# Mutating a minibinder against acylphosphatase

Target, acylphosphatase: MIHKEILVKGKVQGVYFRATAKSVADKMGIRGAVKNTPDGHVWIAAEGPEGVLEEFIDWCRYGPSGAEVSHLEVTEGPLRHYPDFDILRK

Starting binder: HIETLRERRKKQAYLEAGAEVLRRALPDLPEAREAERRRIARDVAGAPVEVVGGVVMELIDDLFDAVGVPEEEADRALDRLKRMNAAVDRRFQ

Modelled complex:
């Protein structure tokens, strides 16, 4: 079980990125959170097995059909032990 | 894909939860509430049922920002919607 923070840049707000990310994460058994940032990005915390997280990050590179992802920043951090995958406000 | 009756009923339950949250949070803005309900219904009409709860939350959050709902009130309203969405998920499990 590992923890990744993913910052998704591009045309990624207003395209249902958060709702779709939750659906994908729930299907994959990934726990964490997703929110929009004030500077126009999507921030994701994702926790799960390394191989599953790699597949989830691969999905984040494309996003939902309305998104145009230009850059992905991925960092590792300590486990936060999220109970589920949740859409956050700000 | 042809939407099943069960999927349609689940979508309706998410829409009803959103409508209730809008009514409680925006009691003095009936035109904005109705416009948002129509926008939500339009945007989820072709969407897979599994994303509808999240889409409703995103659209309502965007409306709260646009009309200037205080952050604490918006947080409480969206927390209520999360719980209602979880109840919908359990009902249609």
């Amino acid at each position: 079980m590992i923890h990744k923070e993913i910052l998704v840049k591009g045309k990624v707000q207003g395209v249902y990125f958060r709702a779709t990310a939750k659906s994908v994460a729930d299907k994959m058994g990934i726990r964490g959170a997703v929110k929009n940032t004030p500077d126009g990005h999507v921030w994701i915390a994702a926790e799960g097995p390394e191989g599953v997280l790699e597949e989830f990050i691969d999905w984040c590179r494309y996003g939902p059909s309305g998104a145009e992802v230009s850059h992905l920043e991925v960092t590792e951090g300590p486990l936060r032990h999220y109970p589920d995958f949740d859409i956050l406000r700000k | 894909h042809i939407e099943t009756l069960r999927e349609r009923r689940k979508k309706q339950a998410y829409l009803e939860a959103g409508a209730e949250v809008l009514r409680r949070a925006l009691p003095d803005l009936p035109e904005a509430r109705e416009a948002e309900r129509r926008r939500i219904a339009r945007d989820v009409a072709g969407a897979p049922v599994e994303v509808v709860g999240g889409v409703v939350m995103e659209l309502i959050d965007d409306l709260f920002d646009a009309v200037g709902v205080p952050e604490e009130e918006a947080d409480r309203a969206l927390d209520r919607l999360k719980r209602m969405n979880a109840a919908v998920d359990r009902r249609f499990q």

Nothing here was measured: all structures and outcomes are computed predictions.

## E58→Y and D65→W

The binder mutations E58→Y and D65→W, both in helix 3, are predicted to destabilize the complex. In the starting design, E58 hydrogen-bonds to the backbone of target R18 and A19 and forms a salt bridge with R18, while D65 pairs with target R89 and K90. Aromatic rings cannot replace these charges, but the mutant has no reliable predicted placement to inspect. The starting design stays.

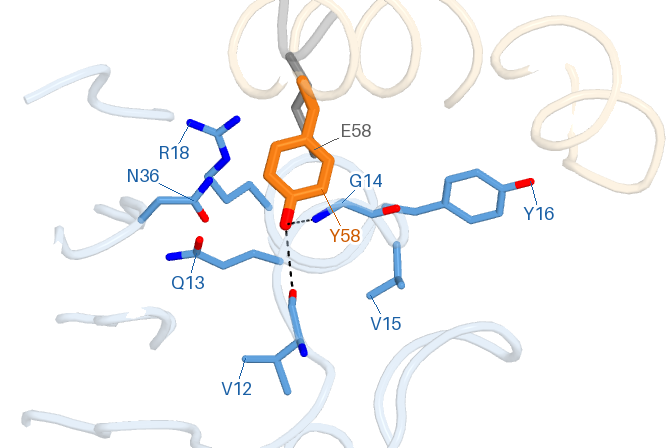
E58→Y near target Y16, R18 and N36, with the old side chain gray, the new one orange and target residues blue. Each close-up shows one of several predicted models, with close polar atoms joined by dashes; the text counts only contacts that most of the models share.

## V55→M and E71→D

Combining V55→M in helix 3 with E71→D in helix 4 is strongly favored by the calculation. Methionine, like valine, rests against target Y16, and its flexible chain may fit the ring better. D71 forms a salt bridge with target R89, which E71 only grazed, and binder E58 gains a hydrogen bond to the Y16 backbone. Either mutation could be responsible, and both are carried forward.

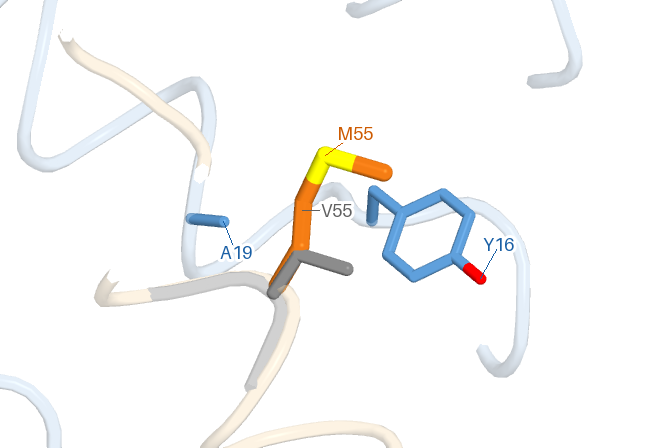
V55→M beside target Y16 and A19.

## E50→Y and V51→N

With E50→Y and V51→N in helix 3, the mutant is disfavored relative to the best design so far. Y50 touches target S23 and K27 and makes a backbone hydrogen bond with S23, but the salt bridge to K27 is gone. N51 adds hydrogen bonds to target T20 and S23. Such bonds compete with water and may not repay the lost charge pair.

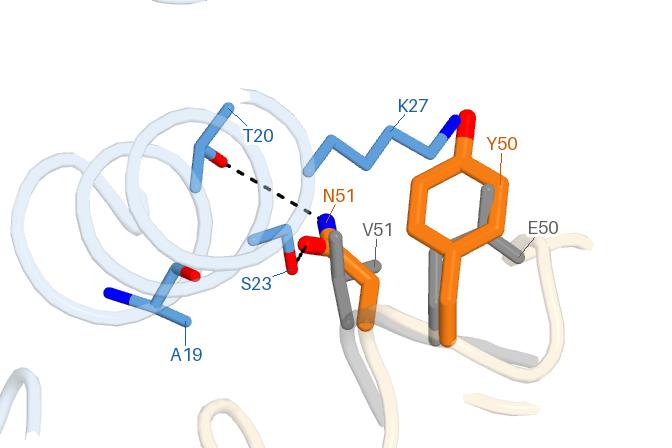
E50→Y and V51→N with target T20, S23 and K27.

## E58→D and K82→L

E58→D in helix 3 and K82→L in helix 4 are predicted to destabilize the complex greatly. Aspartate keeps the salt bridge to target R18 but, one methylene shorter, loses the hydrogen bonds to the backbone of Y16, R18 and A19, as well as the packing against Y16. Leucine gives up the salt bridge to target D86. Either loss could matter.

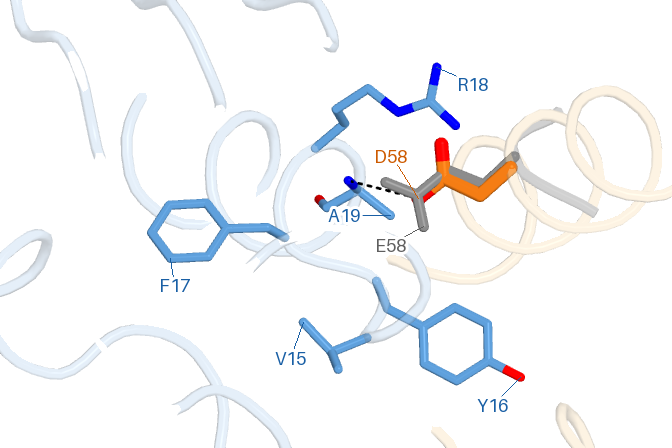
E58→D alongside the target segment from V15 to A19.

## E7→D and E58→D

The calculation strongly disfavors E7→D in helix 1 together with E58→D. Position 7 has no lasting contact with the target in either form, and D58 retains only its salt bridge to target R18. Since binder K82 is unchanged this time, the shortening at 58 is the likely cause. Charge alone seems insufficient without the reach to the target backbone.

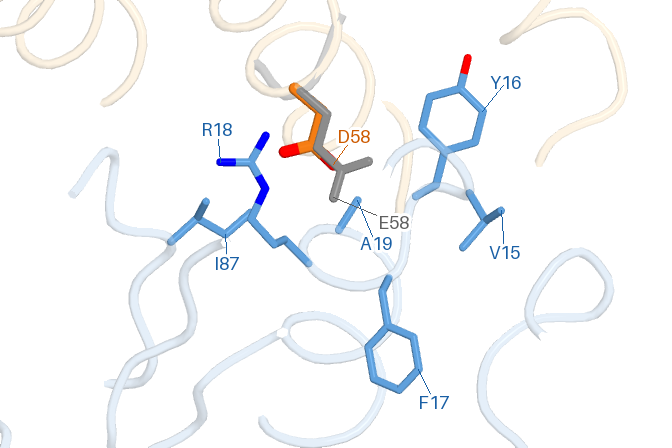
E58→D with target Y16, F17, R18 and A19.

## E36→L and G54→L

Introducing E36→L in helix 2 and G54→L in helix 3 is predicted to stabilize the complex greatly. Glycine offered almost no contact, whereas L54 lies against target A19 and K22, plausibly burying nonpolar surface. Binder V51 now meets A19 and binder R39 bonds to the target G14 backbone, though helix 4 loses some packing. Position 36 makes no steady contact, so L54 is the likelier, though unproven, contributor. Both mutations join the best design so far.

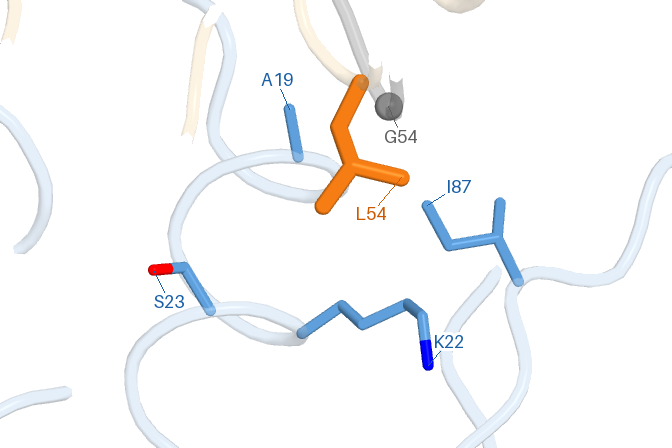
G54→L among target A19, K22, S23 and I87.

## V51→A and L59→F

The helix 3 pair V51→A and L59→F leaves predicted stability about the same. Alanine loses the contact with target A19, while phenylalanine takes over leucine's contact with target Y16. Elsewhere, salt bridges to target R89 and D86 vanish, and hydrogen bonds to target N36 and the F17 backbone appear. Gains and losses may cancel, and neither mutation is kept.

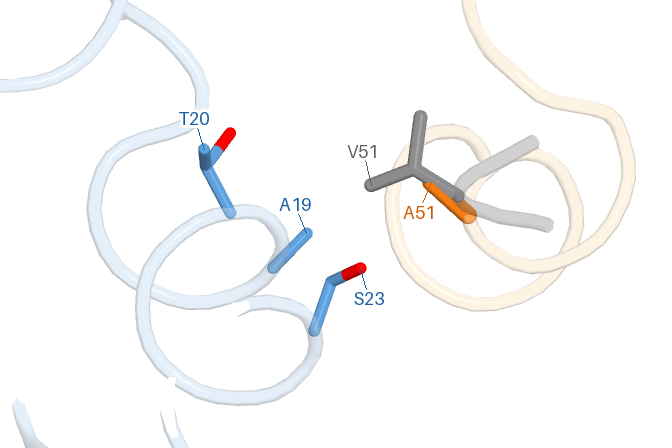
V51→A opposite target A19, T20 and S23.

## D61→Q and A74→R

The calculation is essentially indifferent to D61→Q in helix 3 with A74→R in helix 4. Glutamine touches target R89 but forfeits the salt bridges to R18 and R89, and R74 only brushes R89. Binder D79 replaces D71 as a partner of R89, suggesting that the acids here can cover for one another. The best design so far is unchanged.

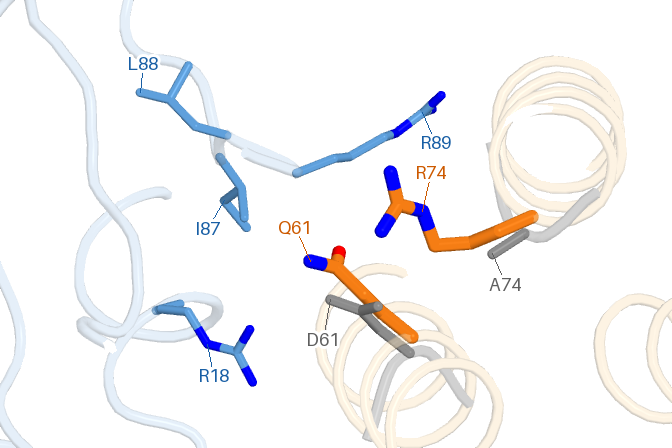
D61→Q and A74→R near target R18 and R89.

## D43→F and L54→Y

A large destabilization is predicted for D43→F in helix 2 with L54→Y in helix 3. Phenylalanine still touches target Y16 but cannot make aspartate's hydrogen bond to it, and binder R39 loses its bond to target G14. Y54 preserves the contacts with target A19 and K22 and adds I87, so suspicion falls mainly on position 43.

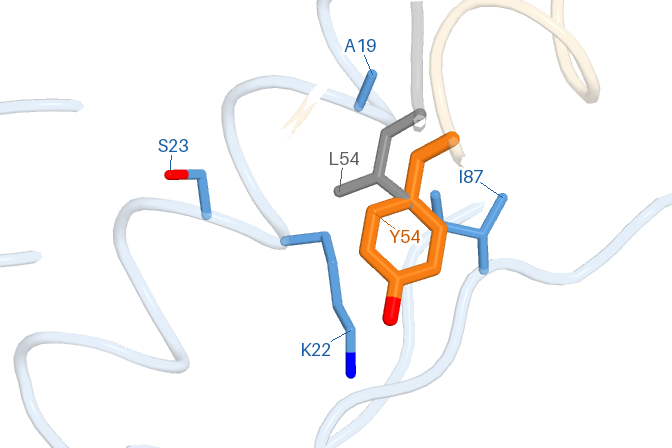
L54→Y with target A19, K22 and I87.

## D43→Y and D62→W

The mutant carrying D43→Y in helix 2 and D62→W in helix 3 is strongly disfavored. Y43 leans on target V15 and Y16 without the hydrogen bond. W62 trades a salt bridge with target R18 for contact with Q13 and G14, and binder L59 shifts from Y16 to G14. Added bulk appears to be a poor substitute for these polar interactions.

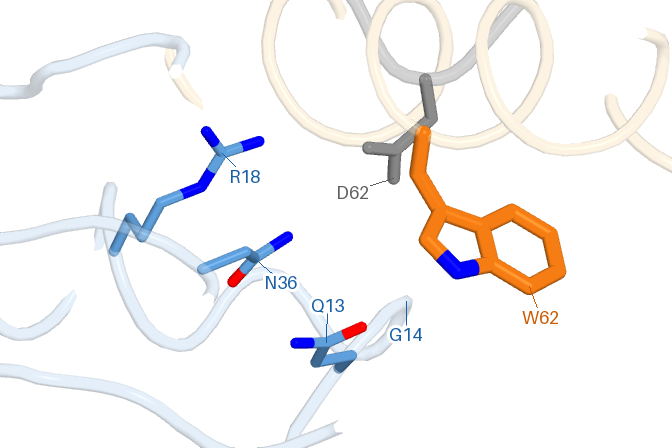
D62→W near target Q13, G14, R18 and N36.

## D43→P and L59→P

D43→P in helix 2 and L59→P in helix 3 are predicted to destabilize the complex severely. Both prolines remain against target Y16, but the hydrogen bond from position 43 is again missing. Proline also lacks the amide hydrogen that helical bonding needs, so strain in either helix may add to the cost.

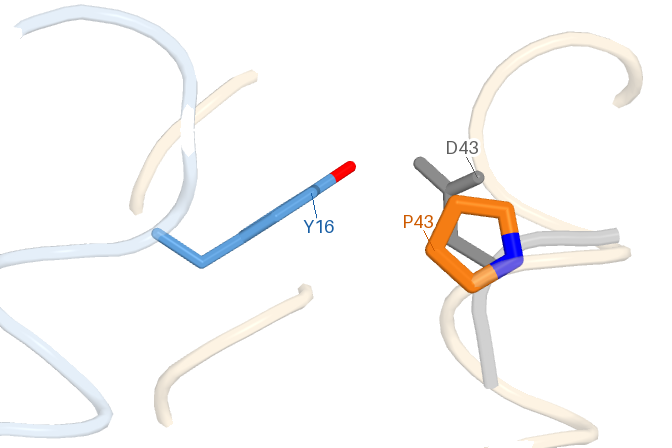
D43→P beside target Y16.

## V51→T and L54→Y

Together, V51→T and L54→Y in helix 3 are neither favored nor disfavored. Threonine keeps the contact with target A19 and adds a hydrogen bond to S23, while tyrosine covers target A19, K22 and I87. Neither is adopted. Still, tolerance of Y54 here supports the inference that D43→F drove the earlier penalty.

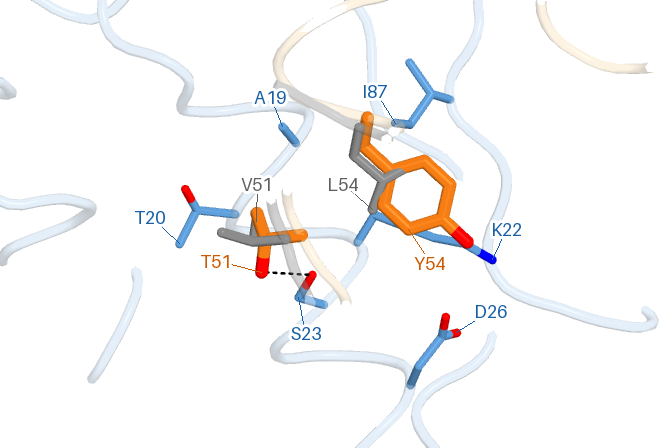
V51→T and L54→Y with target A19, K22, S23 and I87.

## R39→K and L54→D

Predicted stability hardly changes with R39→K in helix 2 and L54→D in helix 3. Lysine loses the hydrogen bond to the target G14 backbone, and D54 touches target A19 and I87, leaving K22. Additional backbone hydrogen bonds between binder E58 and target F17 and R18 may compensate. Position 54 apparently need not be hydrophobic, although the best design so far retains R39 and L54.

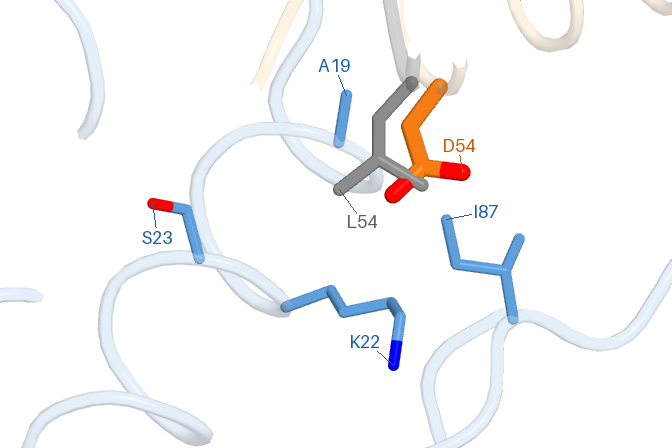
L54→D facing target A19, K22 and I87.

## D43→V and M55→I

The calculation strongly disfavors D43→V in helix 2 combined with M55→I in helix 3. Both new side chains contact target Y16, but valine cannot hydrogen-bond to it, and binder V51 slips off target A19. Every replacement of D43 has lost this bond and fared poorly, which suggests that it matters, though each came with a second mutation.

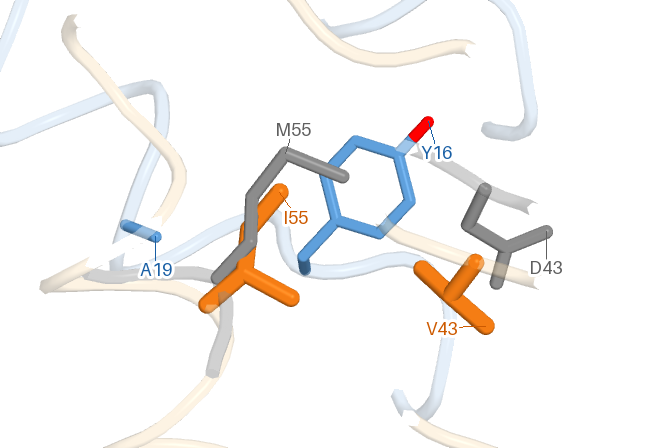
D43→V and M55→I around target Y16 and A19.

## E50→Q and M55→G

In helix 3, E50→Q and M55→G are predicted to destabilize the complex greatly. Neutral glutamine loses the salt bridge to target K27, and glycine leaves target Y16 almost untouched at position 55. The hydrogen bond from binder D43 to Y16 also disappears, as do salt bridges to target D86 and R89. Methionine may help position the ring, and glycine may loosen the helix.

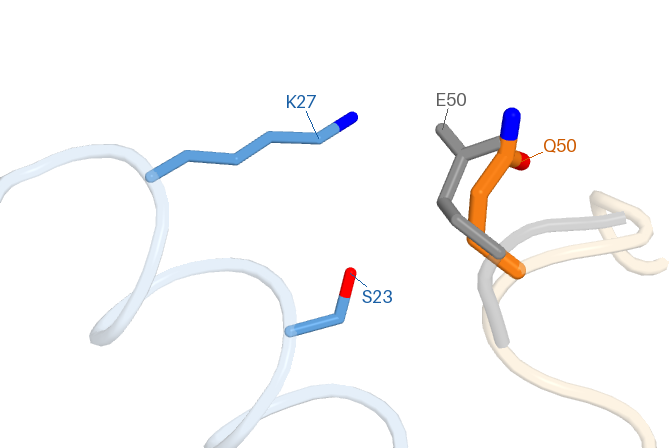
E50→Q near target S23 and K27.

## E58→Y and D71→Q

Pairing E58→Y in helix 3 with D71→Q in helix 4 is strongly disfavored. The mutations remove the carboxylate that holds the target backbone around R18 and an acid paired with target R89. As with the earlier Y58 mutant, the binder cannot be placed with confidence, so its new contacts are unknown.

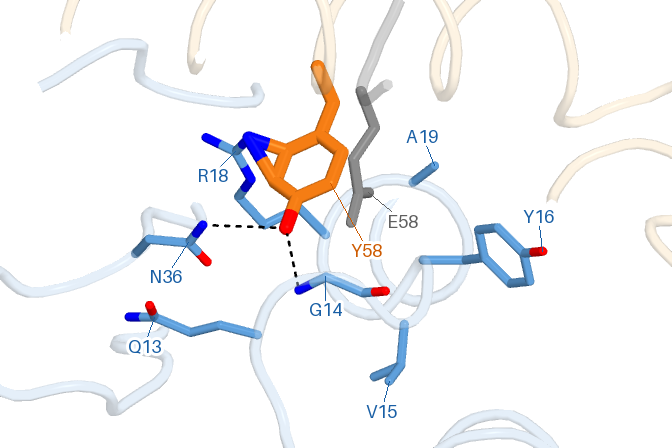
E58→Y near target Y16, R18, A19 and N36.

## V51→T and L54→V

V51→T with L54→V, both in helix 3, is predicted to destabilize the complex. Here T51 loses target A19 and only skims S23, while V54 touches target A19, K22 and I87. The contacts do not clearly explain the result, since other changes at both positions were tolerated.

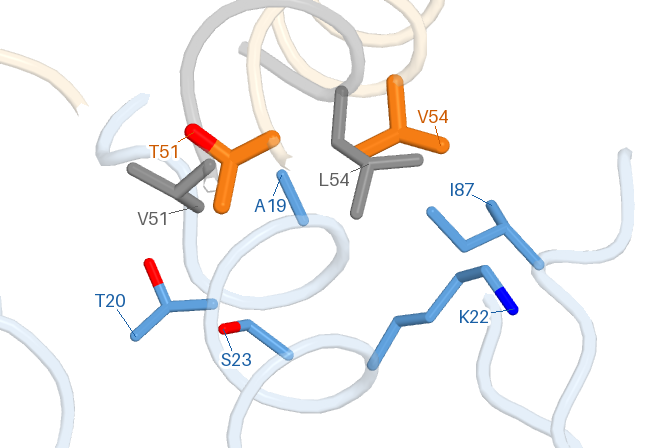
V51→T and L54→V with target A19, K22, S23 and I87.

## L36→A and L59→A

The calculation favors L36→A in helix 2 together with L59→A in helix 3. Position 36 still has no steady target contact, A59 stays against target Y16, and binder E58 gains a hydrogen bond to the target F17 backbone. That bond also appears in disfavored mutants, so it cannot be the whole explanation. Alanine's strong preference for helices may contribute. Both mutations are kept.

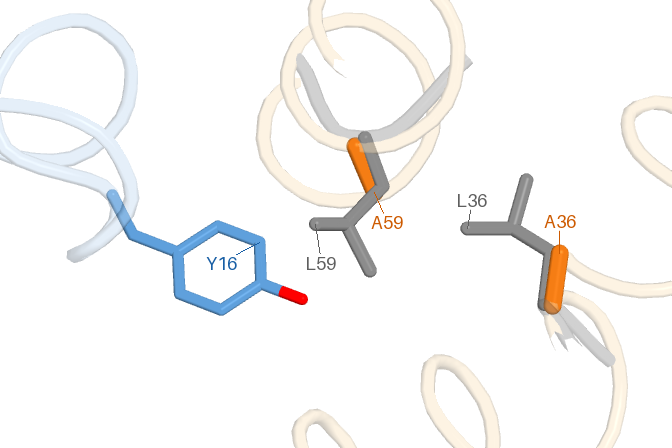
L36→A and L59→A, shown with target Y16.

## The final design

The last mutant is the best overall and is strongly favored over the start, from which it differs by E36→A, G54→L, V55→M, L59→A and E71→D.

Final binder: HIETLRERRKKQAYLEAGAEVLRRALPDLPEAREAARRRIARDVAGAPVEVVGLMVMEAIDDLFDAVGVPDEEADRALDRLKRMNAAVDRRFQ

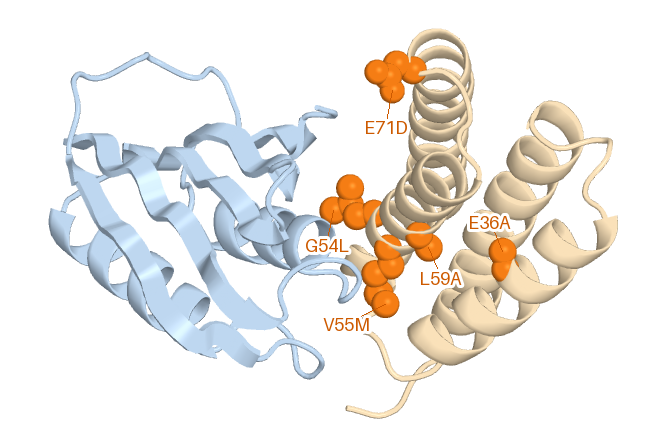
The final complex, with the target pale blue, the binder pale orange and side chains that differ from the start as orange spheres.

## What this target wants from a binder

The predictions favor a binder built around the target segment from Y16 to A19. Glutamate at binder position 58 reaches that backbone and pairs with R18, while aspartate at 43 hydrogen-bonds to Y16. Methionine at 55 lies against the same tyrosine, and alanine suffices at 59. Position 54 appears to benefit from a side chain against target A19: leucine serves, with valine at 51 alongside, though mutants carrying tyrosine or aspartate at 54 can do about as well.

Around this center, the predictions favor acids facing the target's basic residues. Binder E50 meets K27, and binder D61, D62, D65, D71 and D75 share R18, R89 and K90, with some apparent redundancy near R89.

The changes to avoid, all judged from paired mutations, are a shorter or aromatic residue at 58, loss of the hydrogen bond at 43, loss of the charge at 50, glycine at 55 and proline within the contacting helices.